Redesigning an antibody Fv against an Nlp family transcriptional regulator

The starting design is an antibody Fv that sits across a stretch of helix and loop on an Nlp family transcriptional regulator from Rhodospirillales. All structures and changes in binding described here are computed, and none is measured. HC and LC denote the heavy and light chains, and numbering is sequential along each chain.

Target: MALANQHPEDVKAAVRKTGITLTALGIRAGIPGATVRKCLYTPCPKGNRVVADYLGLDLFALWPEWYDRDGNRLSSRSRKTSAARSAGHRQKAAAA

Starting design: VH: EVQLVESGGGLVQPGKSLKLSCEASGFTFSNFAMHWVRQAPGRGLESVAYINIDGSSTKYADAVKGRFTVSRDNAKNLLFLQMNILKSEDTAMYYCARQSAGLAYWGQGTMVTVSS VL: DIQMTQSPSSLPASLGDRVTINCQASQDVDGMLNWYQQKPGKAPKLLIYYVNNLNDGVPSRFSGSGSGRDSSFTISSLESEDIGSYYCQQSLSRLYTFGPGTKLEIK

Predicted complex (target, then binder):
């Protein structure tokens, strides 16, 4: 498994293939549709949990740059380190 | 420390009912989907039931559909498995487990024996 | 439903051996394949999550690999404490499914 976040369009598509929109998912979960859409681009634990739970996937499976294996949000220092390691598919070779 | 403690197992006659409980502590229970997994004596692991974070979605093994109901009380940190119309093939150790990357946290299990 | 198979079902091995257990899913599991060890009378213990990530506290002699439908689990040098049953499990779709298990024994 790559340590890169799922592309927002892939997550949107996964939800739509179940027959609902992100807005509908937000209504069902009692959160604004804008929050559900925004969480695909920036860490938003409430929105992220709703999407992951709906898809039956772990937070780490969808957003390993933002969450650890237990679903705890990575700190800003940890996120920088994780992003550098994940983005090292872009830049990581310099550290090896 | 993440802890899961199952209770409610015992000896029961076929056709009767039993309700299992799993008490969670050491983590925010309402943030995690939960699973029931069973193991018949000398046999392998079998997933029984799944419940998402707010209980709006549940899944069951074919062998227990219509007989078992999983539920949760997030305010009390409790997971339940209502088992109706018990059969001898339901005899097993029943574990609750927390969904993470895989199932990293398990209870000790509670034994259910269905025998006449 | 995603069906899981596992081979061998029983594996006698000597201390120090390299041991390999294979697992196959009925469909691609997108890297969501986990490995568990179970000792008699105890709950299963997660060893490896998502094909090749060691869970905390798991010795480095354990490893995993695979892609698509096929995964394998390896103990590089068998130790006496490694005796027990080993299960693979897909965690792509609800309800999760386990392989039938491999009983690892010292011969």
């Amino acid at each position: 498994m790559a340590l890169a976040n799922q592309h927002p369009e892939d997550v949107k598509a996964a939800v739509r293939k179940t027959g609902i929109t992100l807005t509908a998912l937000g209504i069902r979960a009692g959160i604004p549709g804008a929050t559900v859409r925004k969480c695909l681009y920036t860490p938003c634990p409430k929105g992220n949990r709703v999407v992951a739970d709906y898809l039956g996937l772990d937070l780490f499976a969808l957003w390993p740059e933002w969450y650890d294996r237990d679903g705890n949000r990575l700190s800003s220092r940890s996120r920088k380190t994780s992003a550098a390691r994940s983005a090292g598919h872009r830049q990581k070779a310099a550290a090896a | 420390e993440v802890q899961l403690v199952e209770s409610g197992g015992g000896l029961v006659q076929p056709g009767k009912s039993l309700k299992l409980s799993c008490e969670a502590s050491g983590f925010t229970f309402s943030n995690f989907a939960m699973h029931w997994v069973r193991q018949a004596p000398g046999r392998g692991l079998e997933s029984v039931a799944y419940i998402n974070i707010d209980g709006s979605s549940t899944k069951y093994a074919d062998a227990v559909k219509g007989r078992f109901t999983v539920s949760r009380d997030n305010a009390k940190n409790l997971l339940f498995l209502q088992m109706n119309i018990l059969k001898s093939e339901d005899t097993a150790m029943y574990y609750c487990a927390r969904q993470s990357a895989g199932l990293a946290y398990w209870g000790q299990g509670t034994m259910v024996t269905v025998s006449s | 439903d995603i069906q899981m198979t596992q081979s061998p079902s029983s594996l006698p091995a000597s201390l120090g051996d390299r041991v390999t257990i294979n697992c196959q899913a009925s469909q691609d599991v997108d890297g969501m394949l986990n490995w568990y060890q179970q000792k008699p009378g105890k709950a299963p213990k997660l060893l490896i999550y998502y094909v090749n990530n060691l869970n905390d506290g798991v010795p480095s002699r354990f490893s995993g690999s695979g892609s698509g439908r096929d995964s394998s689990f390896t103990i590089s040098s068998l130790e006496s404490e490694d005796i027990g049953s080993y299960y693979c499990q897909q965690s792509l779709s609800r309800l999760y499914t386990f392989g039938p298990g491999t009983k690892l024994e010292i011969k």

CDR-H3 lies at the center, with HC Q99 hydrogen bonding to target D58, HC A101 against target R69, and HC R98 and Y105 holding target D70. To one side, HC N52 and I53 meet target D53. The light chain covers target G56, L57, F60 and A61 and also reaches R69.

Round 1. HC S100K + HC G102Y replaces two small CDR-H3 residues: S100 grazes target D58, R69 and D70, and G102 grazes D58. According to the prediction, the pair makes the binder worse at holding the target. The variant cannot be placed reliably. Crowding is plausible, though neither replacement can be singled out.

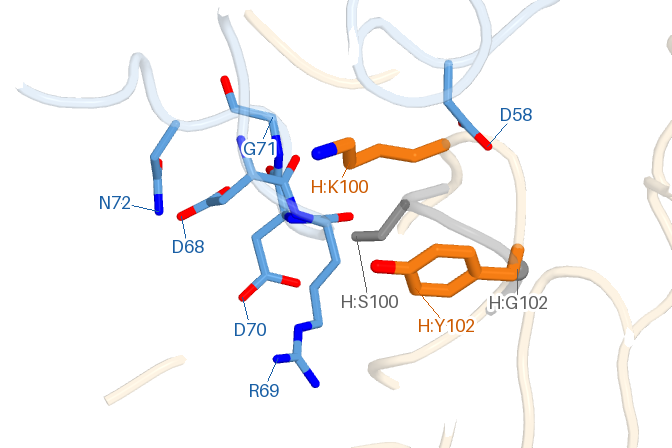
HC S100K + HC G102Y overlaid on the earlier pose near target D58, R69 and D70, with old side chains gray, new ones orange and target residues blue. Only one of the repeated predictions is pictured each time, with dashes for its possible hydrogen bonds; the text follows the consensus of the predictions, so the two can differ.

Round 2. HC S100I + LC D56E changes the same serine and a CDR-L2 aspartate that forms a salt bridge with target R69. With these replacements, the modelled complex seems more loosely bound. Its geometry is uncertain. Isoleucine may suit the charged surroundings poorly, or the longer acid may misalign the bridge.

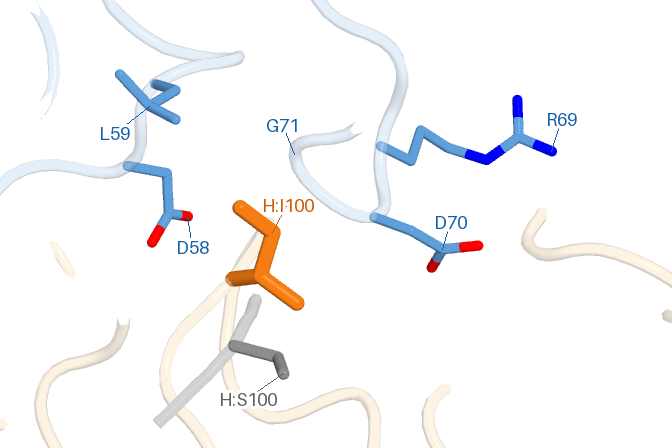
HC S100I near target D58, R69 and D70.

Round 3. HC R98N replaces the CDR-H3 arginine that forms a salt bridge with target D70. The thing to know about this replacement is that it weakens the predicted interaction. No dependable pose emerges, but a short, neutral asparagine presumably lacks the reach and charge to pair with D70.

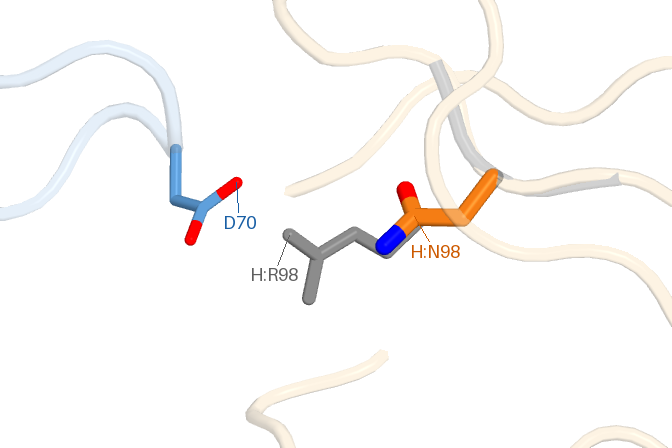
HC R98N overlaid on the earlier pose beside target D70.

Round 4. HC Q99H + LC R94L alters the glutamine bonded to target D58 and a CDR-L3 arginine resting on target G56. The model says the pair weakens the interface. The binding mode is unresolved. A rigid imidazole may miss the amide's hydrogen bond, but the leucine could equally be responsible.

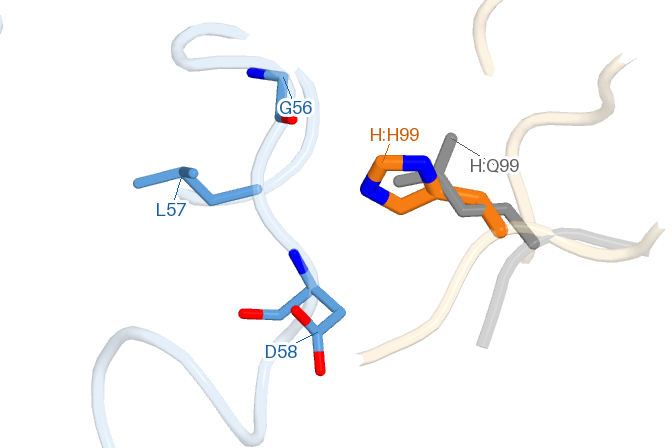
HC Q99H near target G56, L57 and D58.

Round 5. HC G102F + LC Y49S changes the glycine skimming target D58 and a framework tyrosine lying against target R69. The prediction is that the binder holds the target less well. There is no trustworthy pose to inspect. The pair may put a ring where there is little room while removing one that supports R69.

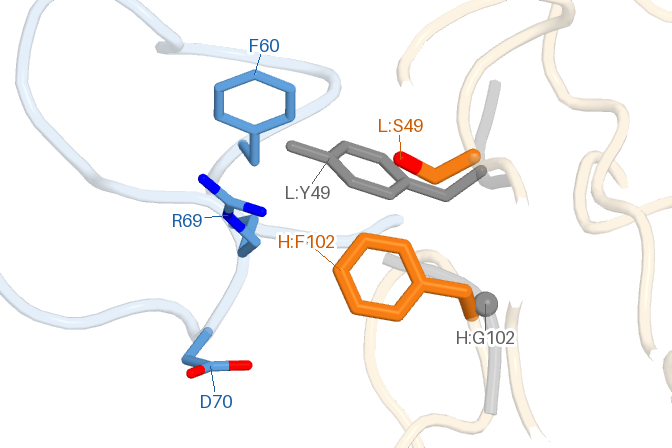
LC Y49S + HC G102F overlaid on the earlier pose near target F60, R69 and D70.

Round 6. HC Y105W replaces a CDR-H3 tyrosine that leans on target D70 and hydrogen bonds to it. With tryptophan, the computed complex seems more loosely bound. Its arrangement is unclear. The indole is bulkier and has no hydroxyl, and either difference could matter.

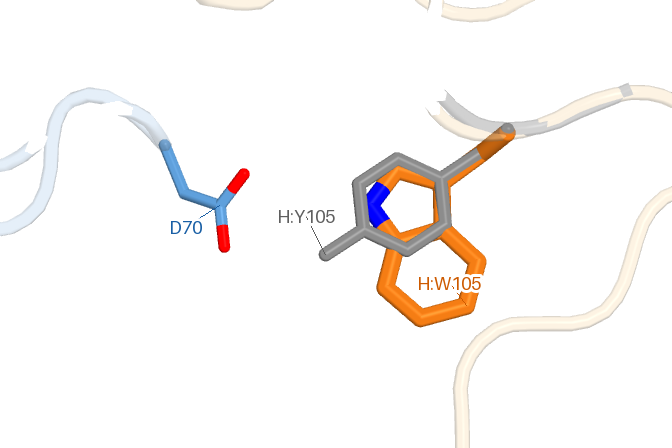
HC Y105W overlaid on the earlier pose beside target D70.

Round 7. HC Q99S changes only the glutamine bonded to target D58. This replacement weakens the predicted interaction. The variant finds no convincing placement; serine is polar, but probably too short to stand in for an amide.

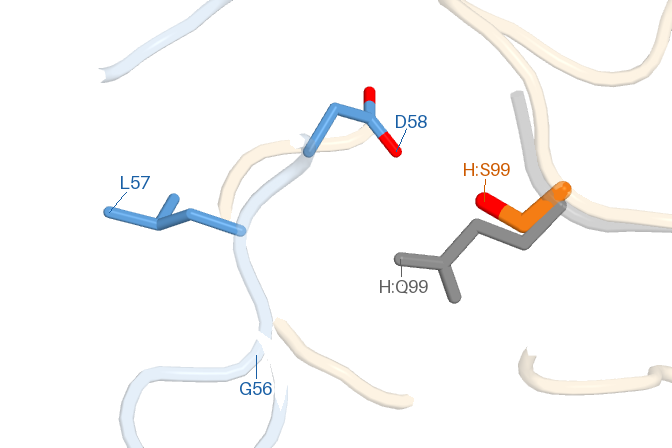
HC Q99S overlaid on the earlier pose near target G56, L57 and D58.

Round 8. LC D30S replaces a CDR-L1 aspartate that has no lasting contact with the target. The model says it greatly strengthens the interface, and this becomes the running best. The serine makes no lasting contact either, but the pose shifts. HC F32 now rests on target D70, while HC Q99 and S100 hydrogen bond to the backbone of target G56 and R69, respectively. The effect looks indirect, perhaps through charge or loop shape, and the contacts do not reveal its cause.

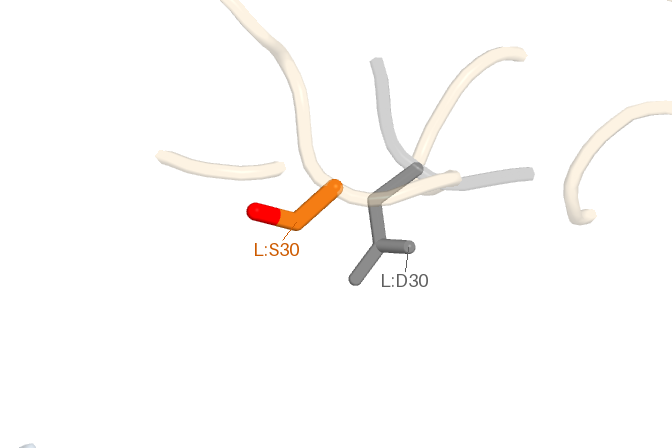
LC D30S, with no target residue close enough to be drawn.

Round 9. HC N52R + LC M32Y changes a CDR-H2 asparagine hydrogen bonded to target D53 and a CDR-L1 methionine lying against target L57 and A61. According to the prediction, the binder becomes far worse at holding the target. No reliable pose results. Arginine complements an aspartate in charge, but either larger side chain may overfill its site.

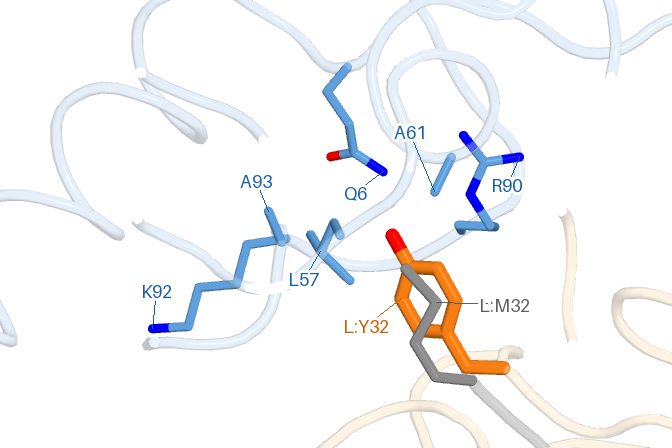
LC M32Y near target L57 and A61.

Round 10. HC N52K + LC Y50Q changes the same partner of target D53, along with the CDR-L2 tyrosine covering target F60 and A61. The modelled complex seems much more loosely bound. The docking is uncertain. Lysine may fit poorly, and glutamine gives up an aromatic face suited to a hydrophobic patch.

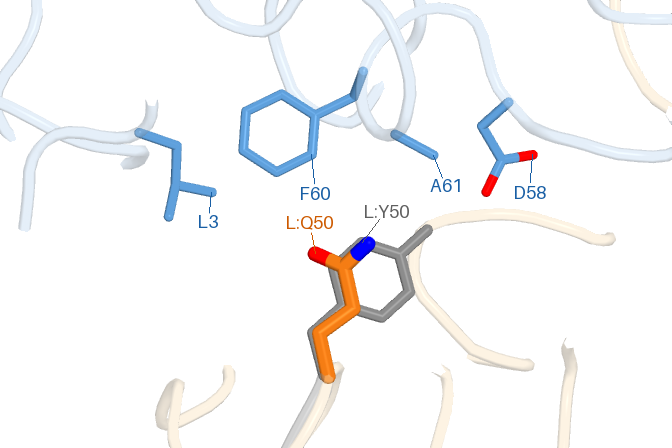
LC Y50Q overlaid on the earlier pose near target D58, F60 and A61.

Round 11. HC Q99N + LC L92N shortens the glutamine bonded to target D58 and the G56 backbone, and replaces a CDR-L3 leucine that brushes target L57. The pair strengthens the predicted interaction and is carried forward. HC N99 only grazes D58, and LC N92 grazes target L57 and Q91. As the pose shifts, HC A101 settles against target F60 and HC Y105 loses its bond to target D70. Better seating of CDR-H3 may outweigh the lost bonds, but neither replacement can take the credit alone.

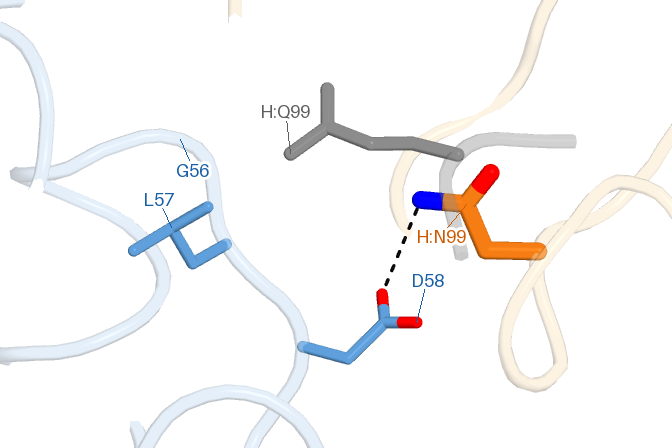
HC Q99N near target G56, L57 and D58.

Round 12. HC S100P + LC D28G changes a serine now hydrogen bonded to target R69 and D70, and a CDR-L1 aspartate with no regular target contact. The model says the pair greatly weakens the interface. Proline touches target D58, R69 and D70 without hydrogen bonding, and the glycine stays out of contact. The pose moves, pulling HC A101 off target F60 and R69, and LC M32 off target A61. Proline is the likelier cause, having neither a hydroxyl nor a backbone NH, though it is not tested alone.

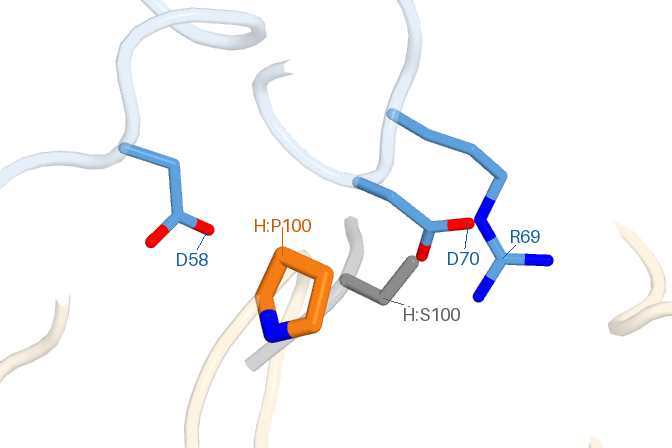
HC S100P near target D58, R69 and D70.

Round 13. HC S57I + LC S93D replaces a CDR-H2 serine with no persistent target contact and a CDR-L3 serine that skims target A94. The prediction is that the binder holds the target better, and both replacements join the running best. Neither new residue keeps a contact with the target, but HC Y105 regains its hydrogen bond to target D70. That may help, although the contacts do not explain how it comes about.

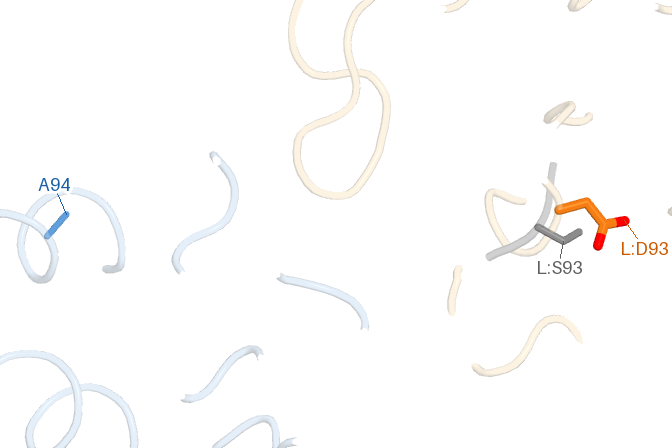
LC S93D near target A94.

Round 14. HC I53Y replaces the CDR-H2 isoleucine that lies against target D53 and bonds to it through its own backbone. With tyrosine, the computed complex seems much more loosely bound. The ring still touches D53, but the backbone bond is gone and the pose shifts. HC N99 and Y105 also lose the hydrogen bonds they make to target D58 and D70 in the running best. The larger side chain probably displaces the loop, and the disturbance spreads to CDR-H3.

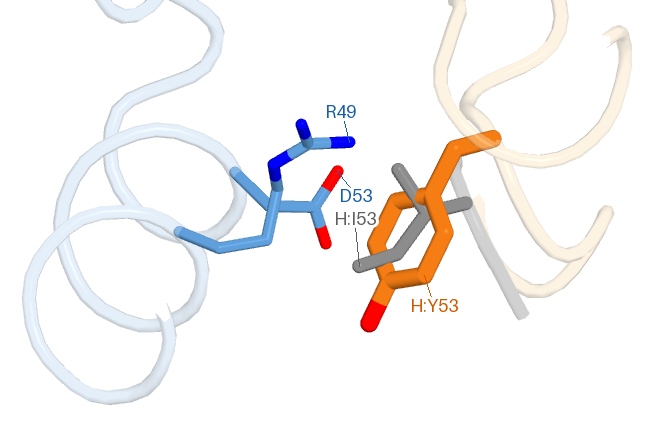
HC I53Y near target R49 and D53.

Round 15. HC I53Y + LC R94N changes that isoleucine at target D53 together with the arginine that rests on target G56 and now bonds to the target Y54 backbone. The pair greatly weakens the predicted interaction. The tyrosine touches target R49 and D53 without the backbone bond, and the asparagine only brushes G56. In the shifted pose HC A101 gains a backbone bond to target R69, but HC N31 leaves R49 and HC Y105 loses its bond to target D70. The tyrosine could account for much of the loss, given its effect alone.

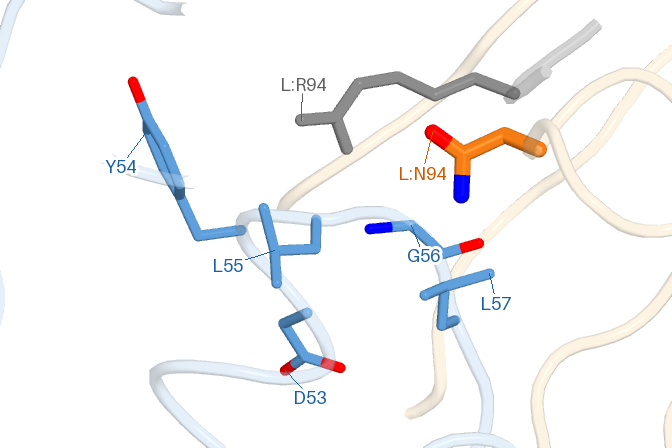
LC R94N near target Y54, L55 and G56.

Round 16. LC R94N changes only the arginine that contacts target G56 and the Y54 backbone. The model says it weakens the interface. Asparagine just grazes G56 and makes no bond to Y54, and the pose shifts. LC Y50 gains a hydrogen bond to target D58, apparently too little to compensate. Arginine's length probably lets it reach the backbone at the end of this helix.

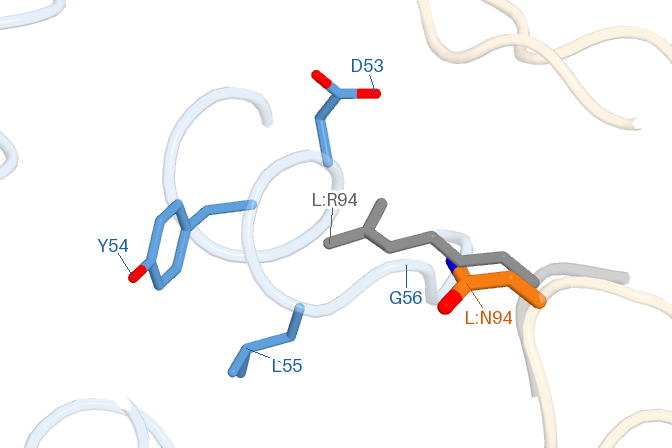
LC R94N near target Y54, L55 and G56.

The best design overall comes from round 13 and carries HC S57I + HC Q99N + LC D30S + LC L92N + LC S93D. It is predicted to bind far better than the start, and its interface is modelled with confidence.

Final design: VH: EVQLVESGGGLVQPGKSLKLSCEASGFTFSNFAMHWVRQAPGRGLESVAYINIDGSITKYADAVKGRFTVSRDNAKNLLFLQMNILKSEDTAMYYCARNSAGLAYWGQGTMVTVSS VL: DIQMTQSPSSLPASLGDRVTINCQASQDVSGMLNWYQQKPGKAPKLLIYYVNNLNDGVPSRFSGSGSGRDSSFTISSLESEDIGSYYCQQSNDRLYTFGPGTKLEIK

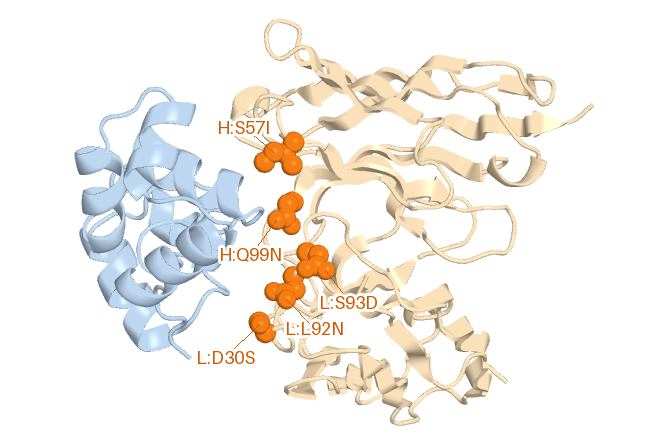
The whole final complex, with the target pale blue, the binder pale orange and side chains that differ from the start as orange spheres.

The predictions favor a binder that meets target D58, R69 and D70 with a compact, polar CDR-H3. That means arginine at HC 98 and tyrosine at HC 105 for D70, an amide at HC 99 for D58, and probably serine at HC 100 for R69 and D70, with HC A101 and G102 left small. At target D53 they favor keeping HC N52 and I53, whose backbone bond is lost with tyrosine. At the target Y54 backbone they favor the long arginine at LC 94. LC M32, Y49 and Y50 cover the hydrophobic patch of target L57, F60 and A61, although each is tested only in a paired replacement.

They disfavor added bulk in the contacting heavy-chain loops, proline at HC 100 (also tested only in a pair), and shortening either arginine. Positions outside direct contact deserve attention too, since the largest predicted gain comes from a small, neutral serine at LC 30.